Client: My target is an HNH endonuclease from Gammaproteobacteria, possibly a single domain of it: MKIDNPVTYTKGELELVDNFIKRDKKNGTDWGDDEFKDIKLSIKNHYKVEQNYVCPYCAITYPVGHGMAWDIEHIVPKDKKVQFMFEPENLCVACKDCNGAKSSKEVLVNPDRRRFPNSSQDYKIIHPHFDFYHEHINAISPGDFYRPLSEKGEFTIVTCRLLRFYGVVKREQPEQDINDLAKALIDADGVARKILEDELVKRIVNKRNMD

My starting design is a 94-residue minibinder: MTKAEALRKISDGIKTFKLMQKVMRENPPGSDPYGIAFRTARGVLDITYQMVDNSKVLTDDEKAELLAELDDLGYQLFLRLKARVKALPEMAAQ

Predicted structure:
């Protein structure tokens, strides 16, 4: 899984991008300006198809019928490097959860880069355009198990919070009492909290694993 | 919900996560208590992330500080998973 064909801008879209680059003052929030509405739709539709509706970080397929499942992903965050906002090789689509988890986190090996880095070694995260996903993560079951194969794989798992899937599918029913106690601790204080803490630990230590 | 209540709930989520870390420290990585504490910590961390991400009373700076703390806990949890996988090679082979 790797993006082979970055978006190609039309003549009108190139003029819009060139005008943005030449601005004296610009920042990441400019992404929300109404003047970019049409170019953003074009970018989003291009990468949904180019990626076969697969998120480049969690590897889950999100079919067209799932509506608003997709965000345009800035691989180098627009809040870190506004000059890369419309760089075709800095763009893809990601699921809402992966995009939200990645947020504005630093992904460059050298954060001080002025020019767009176009090599796999410039990035700490799996780069959708420059890396083959399966060299870095074995997604044994997308949405369930992610096995890291490299430091990029580990960074991607942590940065995109892919551990959110681990264990959710398999074992919730046998551990519901433990989960309920853990949630109750979020609302508890004082003596009540201490009692719940002791009960939680006791149940965990004494619980037999069921196979 | 007030800012003080939001911060208290987030703090309690972090404290519950750390309680689960104590259970993991006190039990072998291949043991049942370790595995259960790991899954509980993961669930609590997810809830705590949601409380920060969805808050309407925290400033952007307060969210950023809390998210950085939660990200560090997420990394520690990943290291706990690596230790468990190493202790249970059959688990990694499947």
């Amino acid at each position: 899984m790797k993006i082979d064909n970055p978006v190609t801008y039309t003549k009108g879209e190139l003029e819009l991008v060139d005008n943005f680059i030449k601005r004296d003052k610009k920042n990441g929030t400019d992404w929300g300006d109404d003047e970019f509405k049409d170019i953003k739709l074009s970018i989003k539709n291009h990468y949904k198809v180019e990626q076969n509706y697969v998120c480049p970080y969690c590897a889950i397929t999100y079919p067209v019928g799932h509506g608003m499942a997709w965000d345009i992903e800035h691989i180098v965050p627009k809040d870190k490097k506004v000059q890369f906002m419309f760089e075709p090789e800095n763009l893809c689509v990601a699921c809402k959860d992966c995009n939200g988890a990645k947020s504005s986190k630093e992904v460059l090996v050298n954060p001080d880069r002025r020019r767009f880095p176009n090599s796999s070694q410039d990035y700490k995260i799996i780069h959708p355009h420059f890396d083959f996903y399966h060299e870095h993560i074995n997604a044994i079951s997308p949405g369930d198990f992610y096995r890291p194969l490299s430091e990029k794989g580990e960074f991607t798992i942590v940065t995109c919070r892919l551990l959110r899937f681990y264990g959710v599918v398999k074992r919730e029913q046998p551990e519901q009492d433990i989960n309920d106690l853990a949630k109750a601790l979020i609302d508890a204080d004082g003596v009540a909290r201490k009692i719940l803490e002791d009960e939680l630990v006791k149940r965990i230590v004494n619980k037999r694993n069921m196979d | 919900m007030t800012k003080a209540e939001a911060l208290r709930k987030i703090s309690d989520g972090i404290k519950t996560f750390k309680l689960m870390q104590k259970v993991m420290r006190e039990n072998p990585p291949g043991s049942d208590p370790y595995g259960i504490a790991f899954r509980t910590a993961r669930g609590v961390l997810d809830i705590t992330y949601q409380m920060v991400d969805n808050s309407k009373v925290l400033t952007d700076d307060e969210k950023a500080e809390l998210l950085a703390e939660l990200d560090d806990l997420g990394y520690q949890l990943f290291l706990r998973l690596k230790a468990r996988v190493k202790a249970l090679p059959e688990m990694a082979a499947q």

How does it sit on the target?

Consultant: It uses three helices. Helix 1 lies along the target's A182 to I204 stretch, helix 2 reaches from target V205 past Y166 to R161, and helix 3 covers a patch around target V158. The structures and binding effects here are all computed, and would need confirming by experiment. Each mutant is built on, and compared with, the incumbent, the best design so far.

Client: Would Y75D likely compromise the binder's hold?

Consultant: Yes, the predicted hold is far weaker. Binder Y75 rests against target V158, and aspartate would put a charge beside that nonpolar side chain. That explanation is an inference, as the mutant has no reliable placement.

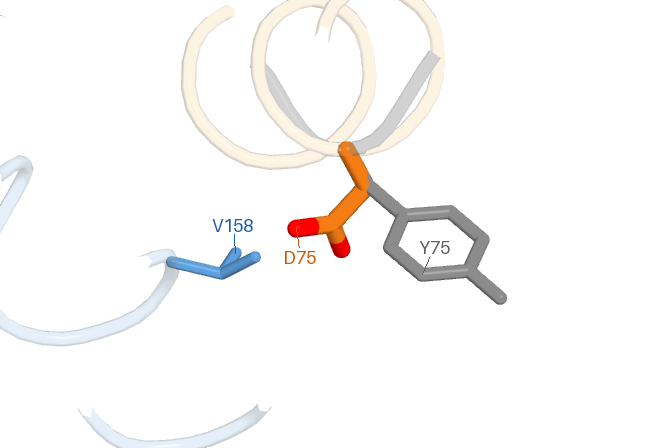
Y75D is overlaid on the earlier pose near target V158, with the old side chain gray, the new one orange and the target blue. Here and below, any dashes link polar atoms that lie close in one sampled model; the text goes by what most predictions agree on, which may be fewer bonds.

Client: What happens to affinity with Y49M+Q94K?

Consultant: Predicted affinity falls. Binder Y49, on helix 2, leans on target R161, while the binder's terminal Q94 only grazes target I140. Losing the ring against arginine may matter, but the new contacts are uncertain and neither mutation is isolated.

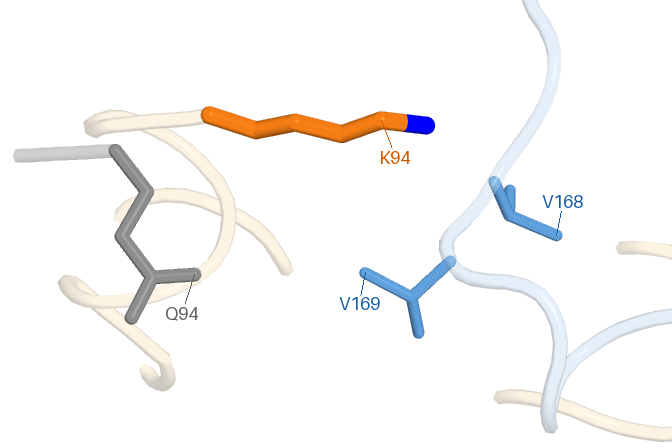
Q94K is shown with target V168 and V169.

Client: Would L77W tighten or loosen the grip?

Consultant: Loosen it greatly, by prediction. Binder L77, on helix 3, just brushes target L163, which hardly explains such a loss. The mutant's position is unresolved; perhaps the bulky tryptophan disturbs the binder's own packing.

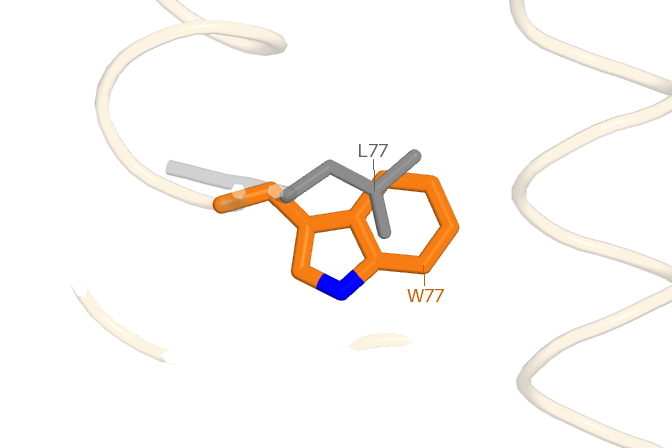
L77W is overlaid on the earlier pose, with no target residue near enough to draw.

Client: Tell me whether R42Q tends to improve or spoil binding.

Consultant: It is expected to spoil it. Binder R42, on helix 2, lies against target L163 and Y166, hydrogen bonds to the backbone of R164 and Y166, and forms a salt bridge with E172. Shorter, neutral glutamine probably cannot maintain that network, though its contacts are unclear.

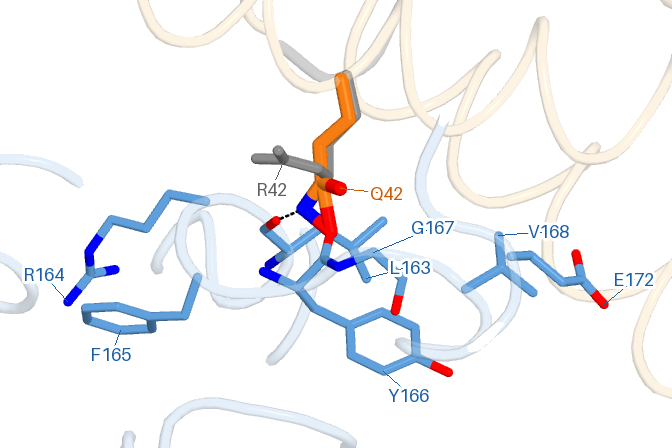
R42Q is shown with target residues including L163, R164, Y166 and E172.

Client: Is I36H+D46Y likely to compromise the hold?

Consultant: Yes, the modelled hold weakens. On binder helix 2, I36 nestles among target E175, I178, I204 and K207, while binder D46 scarcely reaches target R164. Polar histidine may suit those isoleucines poorly, or tyrosine may crowd the interface. No dependable arrangement emerges, and either mutation could be responsible.

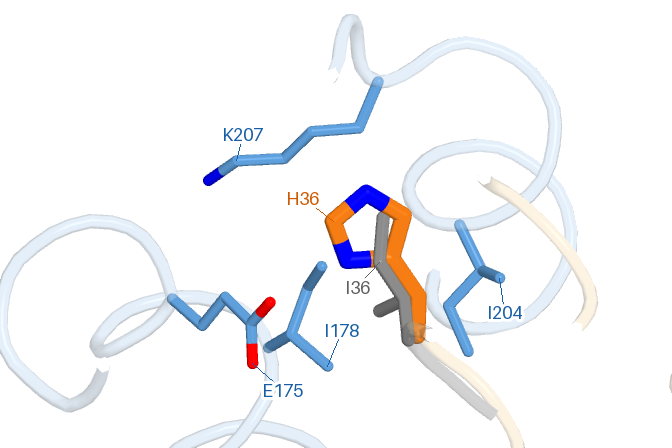
I36H is overlaid on the earlier pose among target E175, I178, I204 and K207.

Client: What happens to affinity when T16K is introduced?

Consultant: Computed affinity falls sharply. Binder T16, on helix 1, fits against target A182 and L185 and hydrogen bonds to R193. The mutant cannot be placed with confidence, but lysine is plausibly too long here and brings positive charge near that arginine.

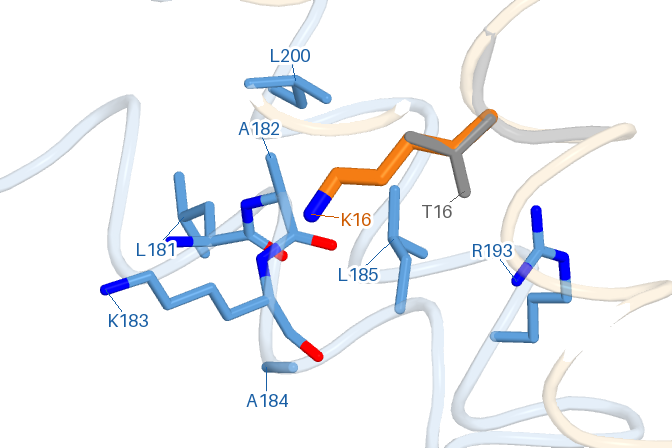
T16K is overlaid on the earlier pose near target A182, L185 and R193.

Client: Would K9V+F38W tighten or loosen the grip?

Consultant: The prediction is a much looser grip. Binder K9, on helix 1, pairs with target D187, and binder F38, on helix 2, meets target Y166. Valine cannot form that salt bridge, and tryptophan needs more room. Their effects cannot be separated, and the resulting pose is uncertain.

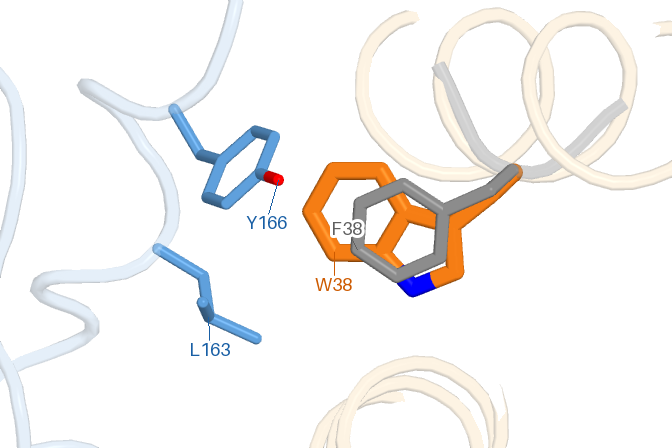
F38W is overlaid on the earlier pose beside target L163 and Y166.

Client: Does Y49M+L67E tend to improve or spoil binding?

Consultant: It spoils predicted binding badly. Target R161 contacts binder Y49 and, faintly, binder L67 on helix 3. Glutamate might seem a natural partner for arginine, but no trustworthy pose supports that pairing. Both mutants containing Y49M lose ground, which casts suspicion on it without isolating it.

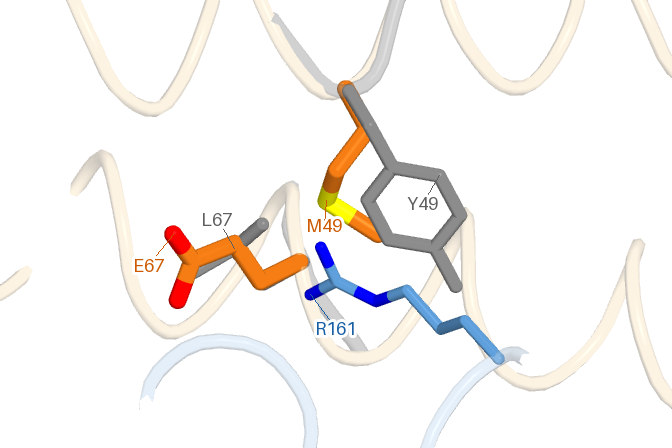
Y49M+L67E is overlaid on the earlier pose around target R161.

Client: Would L67D alone compromise the hold?

Consultant: Yes, a weaker hold is expected. Binder L67's marginal contact with target R161 explains little, and the aspartate's contacts are unresolved. Both mutants with an acid here fare worse, so leucine may help support the binder's fold. The starting design remains the incumbent.

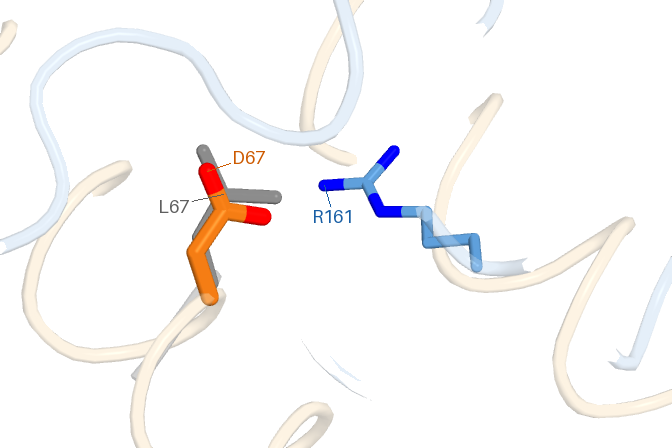
L67D is shown with target R161.

Client: What does D12N do to affinity?

Consultant: Predicted affinity rises, and this mutant becomes the incumbent. Binder D12, on helix 1, touches target I186 and forms a salt bridge with R193. Asparagine gives up the bridge but stays against both residues. It hydrogen bonds to target D189, to the backbone of I186 and A188, and through its own backbone to R193.

An amide can donate hydrogen bonds where aspartate cannot, which probably suits this acidic loop. Elsewhere, binder R8 and K15 gain contact with target D189 and R193 respectively, while binder I47 loses target I186.

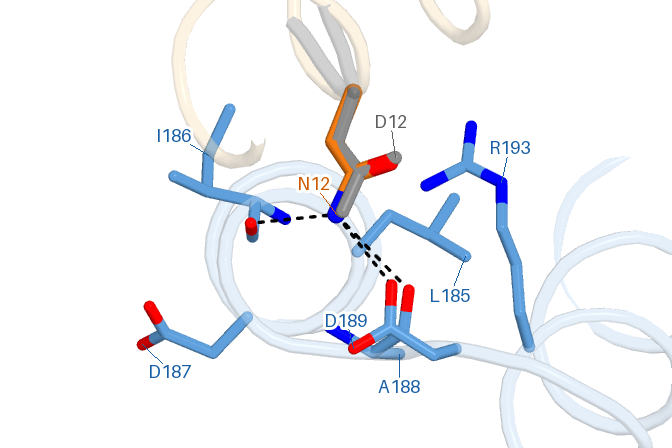
D12N is shown with target residues including I186, A188, D189 and R193.

Client: Would D53E tighten or loosen the grip?

Consultant: Neither, by prediction, so the incumbent stays. Either acid at this helix 2 position forms a salt bridge with target R161, and the extra length seems to matter little.

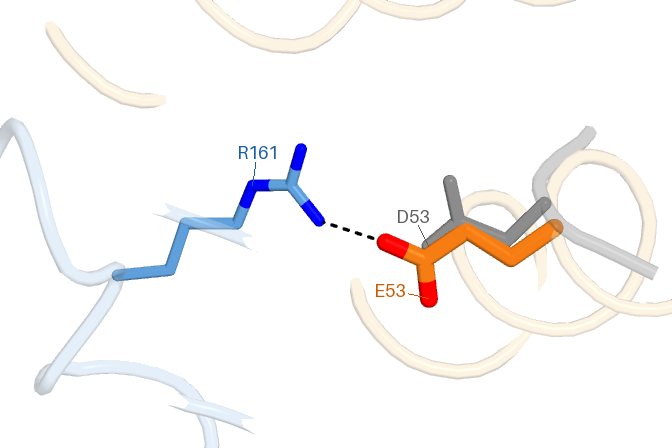
D53E is shown with target R161.

Client: Tell me whether P33E improves or spoils binding.

Consultant: It seems to do neither in the modelling, and is not kept. Proline and glutamate both lie against target I204 and V205, suggesting some tolerance at this end of binder helix 2. An added contact between binder T16 and target A182 brings no clear benefit.

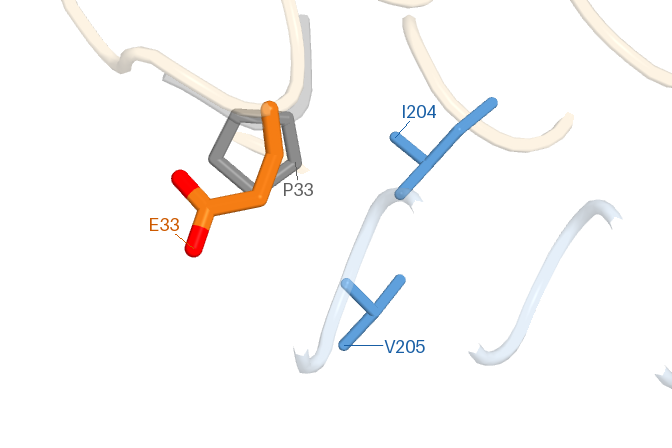
P33E is shown with target I204 and V205.

Client: Would G74N likely compromise the hold?

Consultant: Unlikely; the predicted hold tightens greatly. Binder G74, on helix 3, makes only glancing contact with target L163. Asparagine reaches across to hydrogen bond with the backbone of target V158, apparently satisfying a polar group within a largely nonpolar patch. The incumbent now carries D12N+G74N.

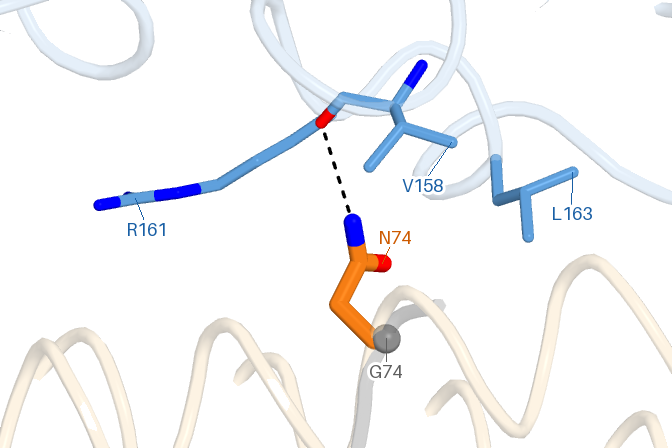
G74N is shown with target V158, R161 and L163.

Client: What happens to affinity with T16I+F78I?

Consultant: Computed affinity falls, so neither is kept. At binder position 16, isoleucine keeps target L185 and adds I186, but loses the hydrogen bond to R193. At binder position 78, on helix 3, it keeps target E154 and I157 but misses P148 and V158, which the phenylalanine ring reaches.

Binder R8 and N12 also lose polar links to target D189, although binder D71 and N74 gain contact with target V158. Either mutation could account for the decline.

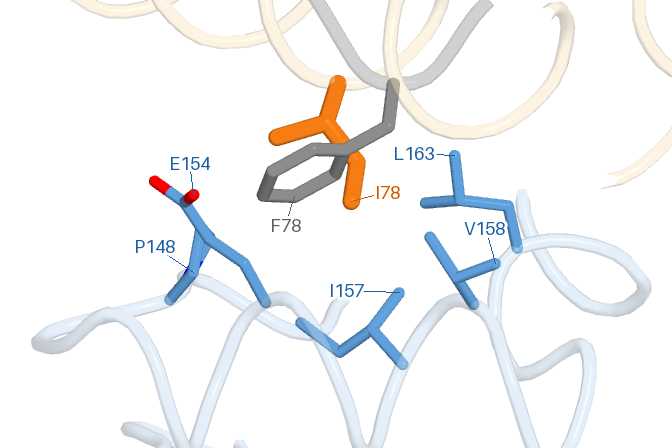
F78I is shown with target P148, E154, I157, V158 and L163.

Client: Would R42A+D53E tighten or loosen the grip?

Consultant: Tighten it, according to the prediction, and both join the incumbent. Alanine at binder position 42 keeps contact with target Y166 but gives up L163 and arginine's hydrogen bonds to the target backbone. Binder F38 now meets target L163, and binder E53 preserves the bridge to target R161. The binder's tail loses contacts from M91 and Q94.

Since D53E alone makes little difference on an earlier incumbent, R42A is the likelier cause. A small side chain may let its neighbours settle more closely.

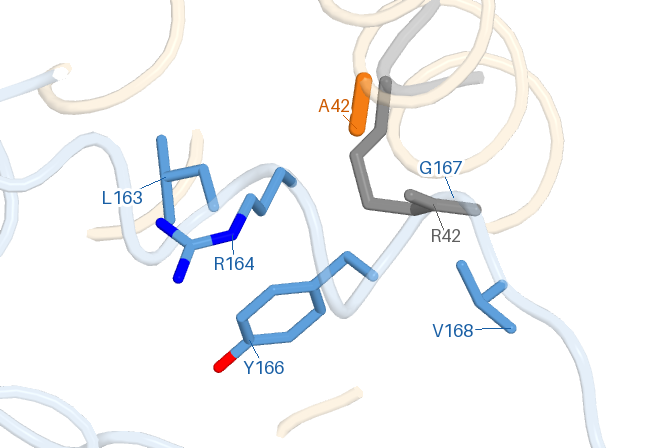
R42A is shown with target residues including L163, R164 and Y166.

Client: Does A42M tend to improve or spoil binding?

Consultant: It is predicted to spoil it severely, so alanine stays. Methionine touches target L163 as well as Y166, and binder T16 gains target L185. However, binder F38, R39 and D46 lose their contacts with target L163, Y166 and R164 respectively. Bulk here may obstruct the neighbours, a cost that arginine's polar contacts could partly repay where glutamine and methionine do not.

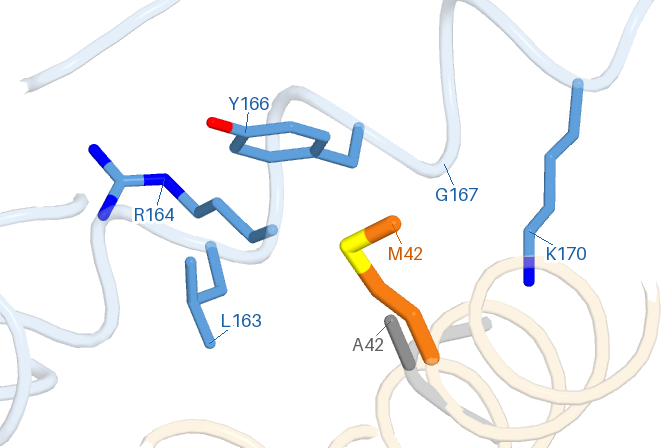
A42M is shown with target residues including L163, R164 and Y166.

Client: Which design is best overall?

Consultant: The one carrying D12N+R42A+D53E+G74N, which has a confidently modelled interface and far better predicted binding than the start: MTKAEALRKISNGIKTFKLMQKVMRENPPGSDPYGIAFRTAAGVLDITYQMVENSKVLTDDEKAELLAELDDLNYQLFLRLKARVKALPEMAAQ

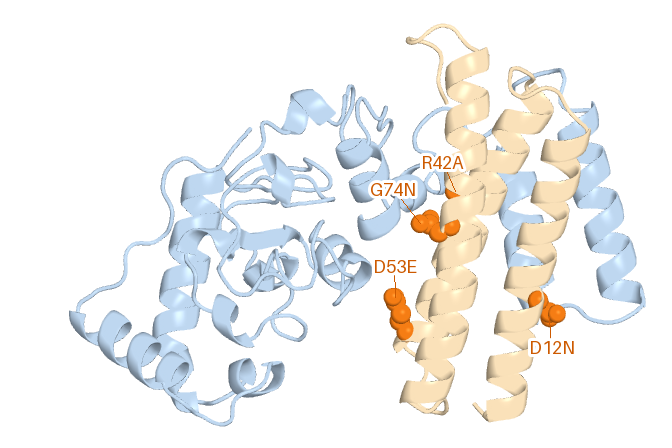
The whole final complex has the target in pale blue, the binder in pale orange and the side chains that differ from the start as orange spheres.

Client: What does this target want from a binder?

Consultant: The predictions favor asparagine at binder positions 12 and 74, where an amide can hydrogen bond to the target backbone, and a small side chain at 42, beside target Y166. They favor keeping the binder's nonpolar and aromatic contacts: L19, M20 and V23 on helix 1, I36, F38 and Y49 on helix 2, and Y75 and F78 on helix 3, although only Y75 among these is varied alone. Binder position 16 appears to suit a compact hydrogen bonding residue facing target R193, and either acid serves at 53, opposite target R161.

They argue against aspartate at binder position 75, lysine at 16, tryptophan at 77, acids at 67, and glutamine or methionine at 42. Around position 42 especially, they favor leaving room for the neighbours over adding contacts from a single side chain.